# A minibinder against sesame polyphenol oxidase

The starting design is a helical minibinder of 87 residues, modelled against strands and neighbouring loops of chloroplastic polyphenol oxidase I from Sesamum. Nothing here was measured: the structures and outcomes alike are computed predictions.

Target sequence, possibly one domain of the protein: MGRVPPKSPCDGDKSGRTVEAPKLEAVEFPLKLDKVVKVLVPRPKKSRSKEEKDKEEEVLLISDIEVDTEKFVKFDVFVDEEENDYAKLAKAEYTGTFAQVPHKHETPLQIKTSRYLELTQQLEDLGVEDDDEILVTLVPRAGDITIGGIKIVYSPSNQ

Starting design: NEEDKEYDIDEMMTDEDKALMIEWMMQIVAQHRKLLSKEELEKVKNMSDEEKQELLYRFFQHIYRKGLEHQEIWEKELIKLVKKFVQ

Predicted structure:
Amino acid sequence: MGRVPPKSPCDGDKSGRTVEAPKLEAVEFPLKLDKVVKVLVPRPKKSRSKEEKDKEEEVLLISDIEVDTEKFVKFDVFVDEEENDYAKLAKAEYTGTFAQVPHKHETPLQIKTSRYLELTQQLEDLGVEDDDEILVTLVPRAGDITIGGIKIVYSPSNQ
Amino acid sequence: NEEDKEYDIDEMMTDEDKALMIEWMMQIVAQHRKLLSKEELEKVKNMSDEEKQELLYRFFQHIYRKGLEHQEIWEKELIKLVKKFVQ
């Protein structure tokens, strides 16, 4: 029982996307990340000018990540990952990692935290800067993970 | 010293967890490669399993002893530690 190969499309299709994924609005939160999750995340601003990109960073916000401080937790994030290859992180589709280094406390703690991942250059490098939605893949590696939200926001580039 | 006894990495992380954390540490090095010399990068690439385990232990203890809680700070401190480790 090998992996089923993708169907050959009827050509002439210019979509470029071969992977189906639910739209963000169809995803229920809080999301238990116990398997690979793919989601189409809408972009509030498309086709930004050079001046807009210089003033604002496009950021993937993964919010209200709930983790136990006494456990190692890790998940990896990819953008535009259509080959379902998550084993290597040295690739253009790899966006970043959330990791929690365990600490033993007298009182066990559950925390909520957020992860901000810069997208502007990555989307240009991947050639998807004009897409209305970005395919985001979350890959759990270790620990019990619950995510309260995913969205794309814009942050000032002042620094 | 006493923190090492009370905060034992082997009690908190499985062998699989350690392997994943080592992989993550190596990815951080790769992402910040411009902060390391070619010689330092080659030494990291050639680290034995025993050396990687020792680096993991030092990193874990450093984060704990300093009370470091932000991933961006963890990444910066890892780079400093790696540079000292491979001298």
């Amino acid at each position: 029982m090998g992996r089923v190969p993708p169907k050959s499309p009827c050509d002439g299709d210019k979509s470029g996307r071969t992977v189906e994924a639910p739209k963000l609005e169809a995803v229920e939160f809080p999301l238990k990340l116990d398997k690979v999750v793919k989601v189409l995340v809408p972009r509030p601003k498309k086709s930004r000018s050079k001046e807009e990109k210089d003033k604002e960073e496009e950021v993937l916000l993964i919010s209200d990540i709930e983790v136990d401080t006494e456990k190692f937790v890790k998940f990896d994030v990819f953008v535009d990952e259509e080959e379902n290859d998550y084993a290597k992180l040295a690739k253009a589709e790899y966006t970043g990692t959330f990791a929690q280094v365990p600490h033993k406390h007298e009182t066990p703690l559950q925390i909520k935290t957020s992860r901000y991942l810069e997208l502007t250059q990555q989307l240009e490098d991947l050639g998807v800067e004009d897409d209305d939605e970005i395919l985001v893949t979350l890959v759990p590696r270790a620990g019990d993970i619950t995510i309260g939200g995913i969205k794309i926001v814009y942050s000032p580039s002042n620094q | 010293n006493e923190e090492d006894k009370e905060y034992d990495i082997d009690e908190m992380m499985t062998d699989e967890d350690k392997a994943l954390m080592i992989e993550w540490m190596m990815q951080i090095v790769a992402q910040h490669r411009k902060l390391l010399s070619k010689e330092e990068l080659e030494k990291v690439k050639n680290m034995s399993d025993e050396e990687k385990q020792e680096l993991l232990y030092r990193f874990f203890q450093h984060i704990y002893r300093k009370g470091l809680e932000h991933q961006e700070i963890w990444e910066k401190e890892l780079i400093k530690l790696v540079k000292k480790f491979v001298q």

Binder M12 and M13, in a loop, and D17, L20, M21 and W24, in helix 1, cover a surface that includes target F72, K74, V101 and P102. Helix 3 lies against target V101 to H103. From helix 4, binder Q71 hydrogen-bonds to the backbone of target T97 and A99, while binder E75 forms a salt bridge with target R115.

1. Mutating Y to V at position 7 and M to R at position 13 greatly lowers predicted affinity relative to the starting design. Originally, binder Y7 hydrogen-bonds to the backbone of target P102, and binder M13 rests against target F72 and P102. The mutant cannot be placed reliably, so its contacts are unknown. Losing the hydrogen bond or bringing a charge to a nonpolar patch could each be responsible. Neither mutation is kept.

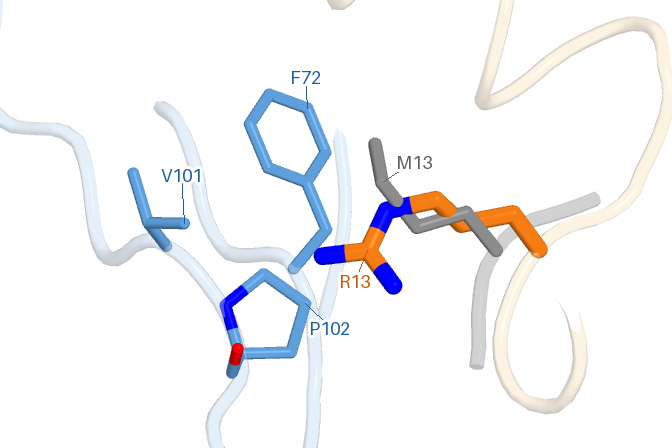
M to R at position 13, laid onto the earlier pose, with the old side chain gray, the new one orange and target F72, V101 and P102 blue. Here and below, any dashes link polar atoms that lie close in one sampled model; a bond that most other predictions lack is treated as absent in the text.

2. For L to F at position 20, the modelled interface is about as good as that of the best design so far. In helix 1, leucine contacts target F72 and R141, whereas phenylalanine contacts target K74 and R141. The larger hydrophobic group seems to trade one contact for another of similar value. Leucine stays.

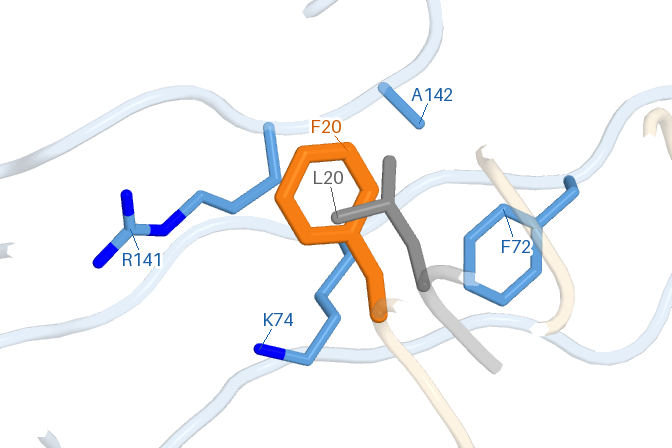
L to F at position 20, with target F72, K74, R141 and A142.

3. With M to H at position 12 and M to E at position 13, the binder is predicted to engage the target less well. Binder M12 lies against target E70 and P102 to K104, but histidine finds no lasting partner. Glutamate only grazes target F72 and P102, and binder D17 also loses hold of that phenylalanine. Polar side chains probably cover this surface poorly, although the two effects cannot be separated here. Both mutations are dropped.

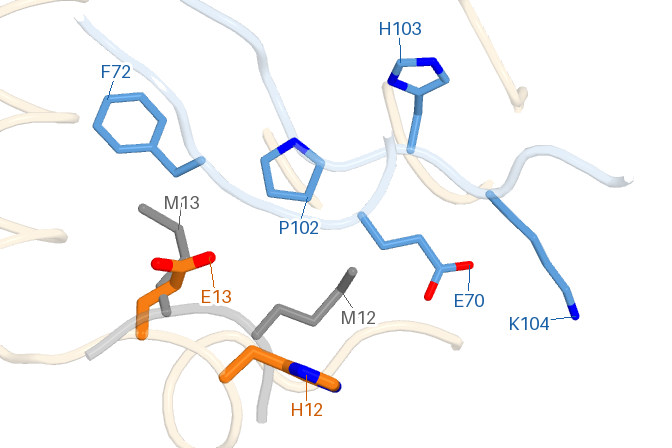
M to H at position 12 and M to E at position 13, with target E70, F72, P102, H103 and K104.

4. After M to L at position 12, the computed grip is essentially no tighter or looser than before. Leucine still meets target P102 but gives up target E70, H103 and K104. This suggests that methionine's longer reach adds little as long as a nonpolar group sits by the proline. The mutation is not carried forward.

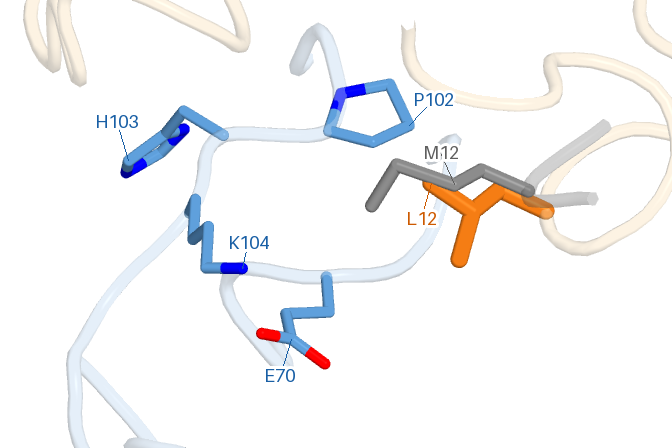
M to L at position 12, with target E70, P102, H103 and K104.

5. Introduced together, M to Y at position 21 and L to D at position 68 compromise predicted affinity. Binder M21 spans target F72 and V101. Tyrosine leaves the valine, reaches target K74 and hydrogen-bonds to the backbone of target V73 and Q100, while several packing contacts elsewhere disappear. Aspartate, in a binder loop, loses leucine's faint touch on target H103. The bulky ring may disturb the fit, but the aspartate could contribute too. The pair is set aside.

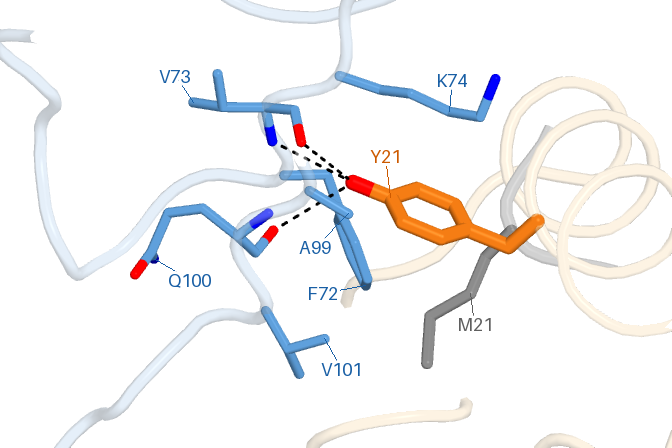
M to Y at position 21, with target F72, V73, K74, A99, Q100 and V101.

6. Compared with the best design so far, M to I at position 13 lowers predicted affinity. Isoleucine keeps the contact with target P102 but loses target F72, and binder L20 parts from target R141. Hydrophobic character alone appears insufficient: the shorter, branched side chain probably cannot bridge the two rings as methionine does. Methionine is retained.

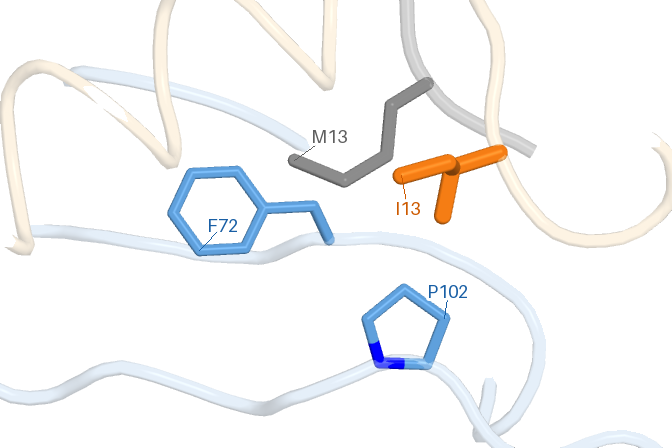
M to I at position 13, with target F72 and P102.

7. With Q to N at position 27 and I to M at position 63, the predicted interface roughly equals that of the best design so far. In helix 1, asparagine stays against target L89, loses target Y94 and moves the hydrogen bond from the backbone of target L89 to that of A90. In helix 3, methionine lacks isoleucine's contact with target V101. New packing by binder Y7 and M21 may compensate, or the lost contacts may matter little. Neither mutation is adopted.

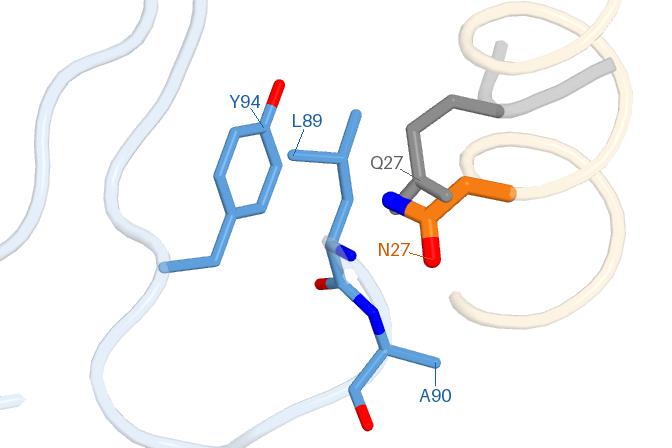
Q to N at position 27, with target L89, A90 and Y94.

8. With M to E at position 21 in place, the binder is expected to engage the target far less well. Methionine lies against target F72 and V101, while the mutant has no dependable pose from which to read contacts. A likely explanation is the cost of stripping water from a carboxylate between two nonpolar side chains. The starting design remains the best so far.

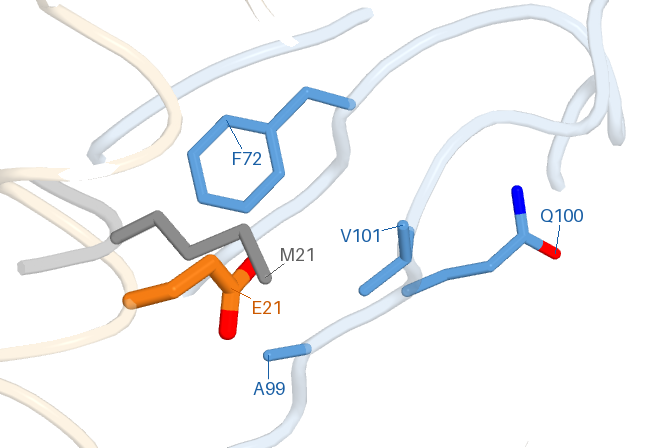
M to E at position 21, with target F72, A99, Q100 and V101.

9. The design with Y to M at position 7 and L to Y at position 20 has a much looser predicted grip. Methionine loses the hydrogen bond to the backbone of target P102 and makes no stable contact. The new tyrosine leaves target F72, lies among target K74, D76, L89 and R141, and hydrogen-bonds to the aspartate. The whole binder shifts, and its W24 loses target K74 and A99. Either mutation could drive this movement, and both are discarded.

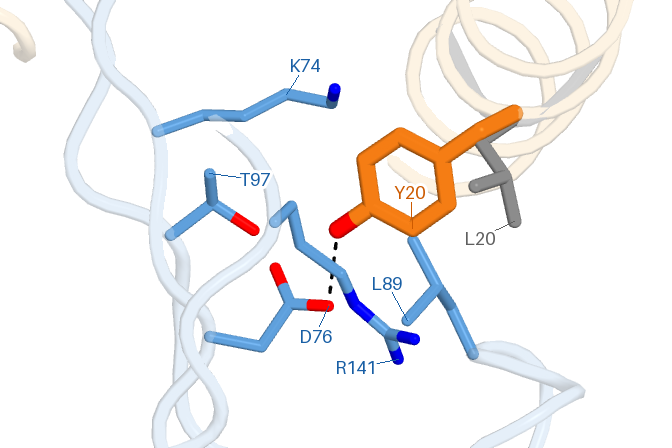
L to Y at position 20, with the old binder laid onto the new pose beside target K74, D76, L89, T97 and R141.

10. Introducing L to E at position 20 and Y to Q at position 64 improves predicted affinity. Glutamate preserves the contact with target F72 and adds a salt bridge to target K74. In helix 3, glutamine rests against target H103 as tyrosine did, and also hydrogen-bonds to the backbone of target P102 and K104. Each supplies a partner for polar groups on the target, so either or both may account for the gain. This becomes the best design so far.

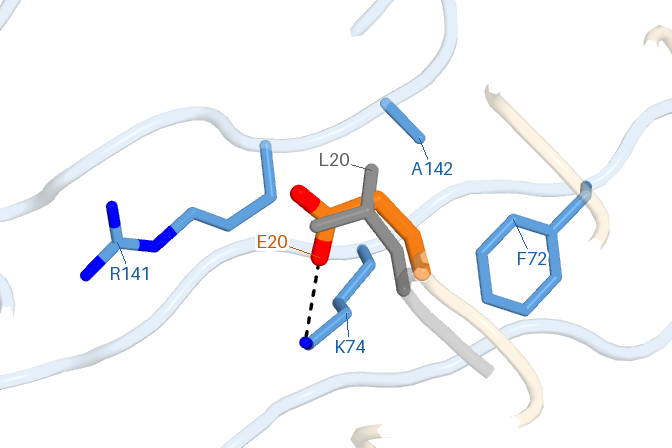
L to E at position 20, with target F72, K74, R141 and A142.

11. Against this new baseline, E to Y at position 69 leaves predicted affinity about level. The loop glutamate touches target H103. Tyrosine adds target T69 and H105, with a hydrogen bond to the latter, and packing rearranges elsewhere. The contacts do not explain why these additions bring no benefit. Glutamate stays.

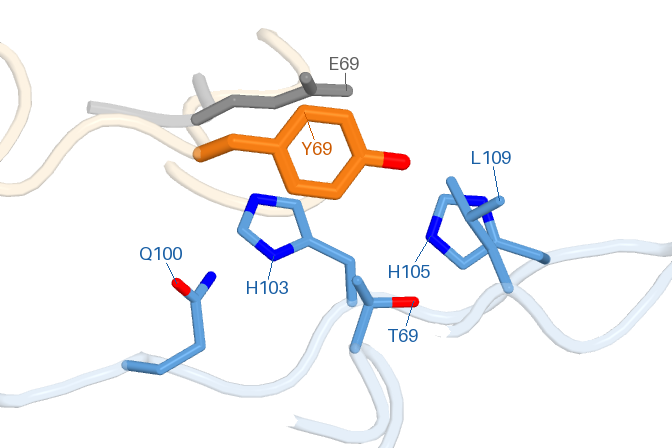
E to Y at position 69, with target T69, Q100, H103, H105 and L109.

12. For D to F at position 17, the modelled interface is worse than that of the best design so far. Both side chains reach from helix 1 to target F72, and phenylalanine also meets target A142. The contacts offer no clear cause, but the result shows that extra hydrophobic packing need not help. Aspartate is kept.

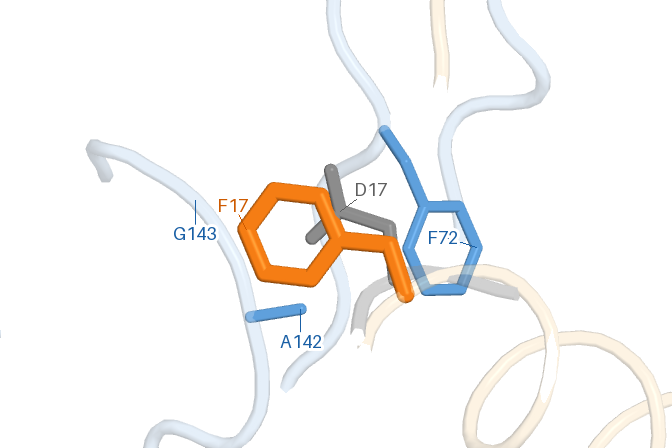
D to F at position 17, with target F72, A142 and G143.

13. With Q to V at position 31 and L to M at position 68, the binder is predicted to engage the target about as well as before. Valine, in helix 1, loses a glancing contact with target Y94. Methionine settles against target T69, H103 and H105, where leucine only brushed H103, but binder E69 loses its own contact with target H103. The loop may simply be exchanging one contact for another. Neither mutation goes forward.

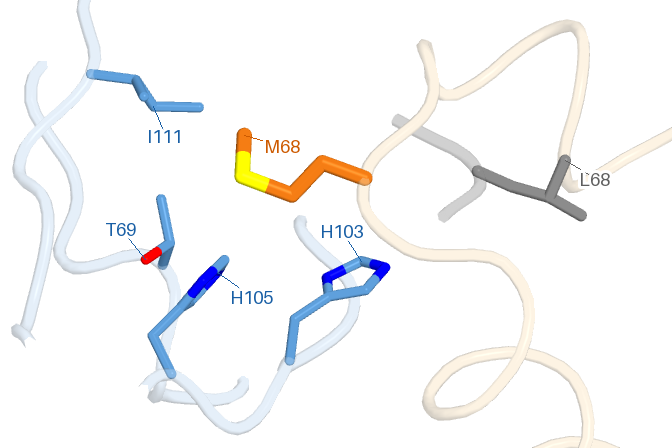
L to M at position 68, with target T69, H103, H105 and I111.

14. After W to T at position 24, the computed grip is tighter than before. Tryptophan spreads from helix 1 over target K74, T97, A99 and V101. Threonine touches only the lysine, but hydrogen-bonds to it. Binder E20 now packs against that lysine too, and binder W74 moves from target Q100 to A99. A small hydroxyl-bearing side chain plausibly suits the charged lysine while letting its neighbours settle. The mutation joins the best design so far.

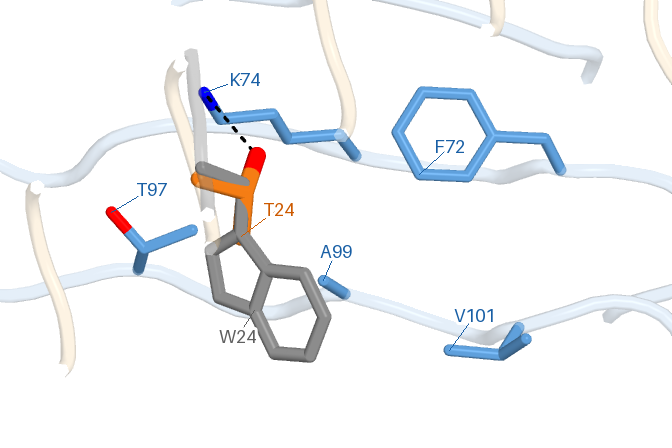
W to T at position 24, with target F72, K74, T97, A99 and V101.

15. Introduced into this binder, L to Y at position 68 roughly conserves predicted affinity. Binder L68 hydrogen-bonds through its backbone to target H103, whereas tyrosine lies against target I111. Binder E69 loses target H103, and binder Q31 gains a hydrogen bond to target Y94. Gains and losses appear to cancel, and leucine remains.

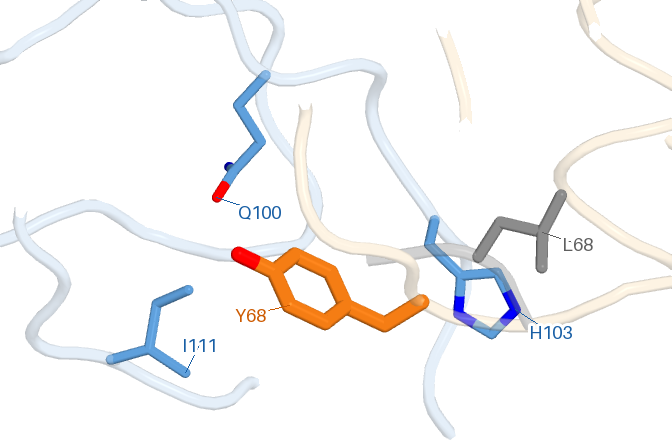
L to Y at position 68, with target Q100, H103 and I111.

16. Relative to the best design so far, Q to V at position 31 on its own keeps predicted affinity near baseline. Glutamine skims target Y94, T95 and G96, and valine skims only the tyrosine. As design 13 also suggests, this position seems too peripheral for the exchange to matter. The mutation is not kept.

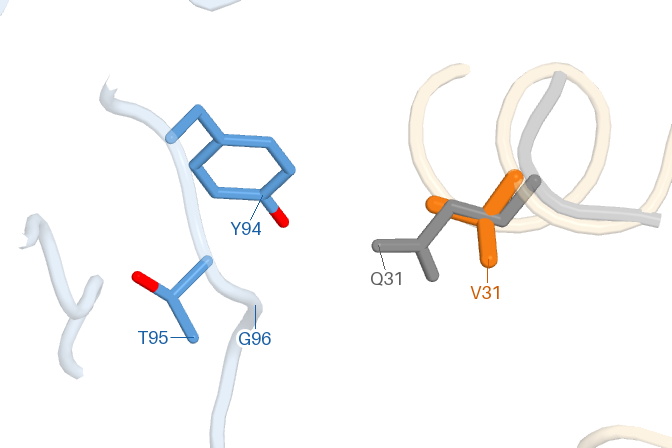
Q to V at position 31, with target Y94, T95 and G96.

The best design overall is design 14, which is predicted to bind far better than the start. It carries L to E at position 20, W to T at position 24 and Y to Q at position 64.

Final design: NEEDKEYDIDEMMTDEDKAEMIETMMQIVAQHRKLLSKEELEKVKNMSDEEKQELLYRFFQHIQRKGLEHQEIWEKELIKLVKKFVQ

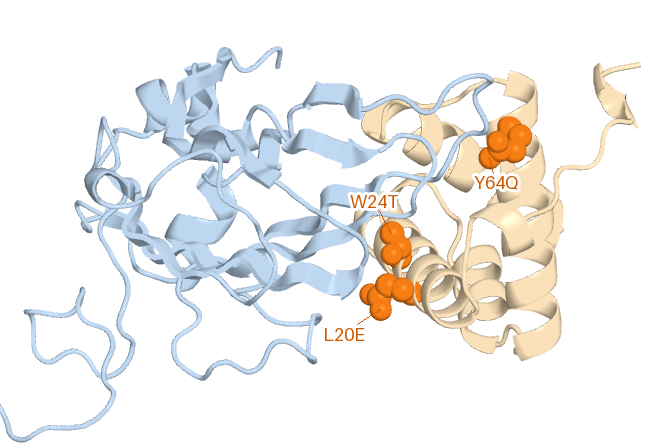
The whole final complex, with the target pale blue, the binder pale orange and the side chains that differ from the start as orange spheres.

The predictions favor flexible, nonpolar side chains over target F72, V101 and P102: methionine at binder positions 13 and 21, and methionine or leucine at 12. Around that patch they favor matched polar groups. Binder E20 and the small T24 engage target K74, joined by binder Q27, while binder Q64 hydrogen-bonds to the backbone of target P102 and K104. The benefit at positions 20 and 64 is established only for the pair. Binder Q71, W74 and E75 complete the modelled interface with hydrogen bonds, packing and a salt bridge, though no design tests them.

The predictions disfavor glutamate at binder position 21, isoleucine at 13 and phenylalanine at 17, and they prefer threonine to bulky tryptophan at 24. Charge at 13, tyrosine at 20 or 21, and replacement of binder Y7 also warrant caution, although each appears only alongside another mutation. The substitutions at binder positions 31, 68 and 69 bring no predicted gain, even when they add contacts.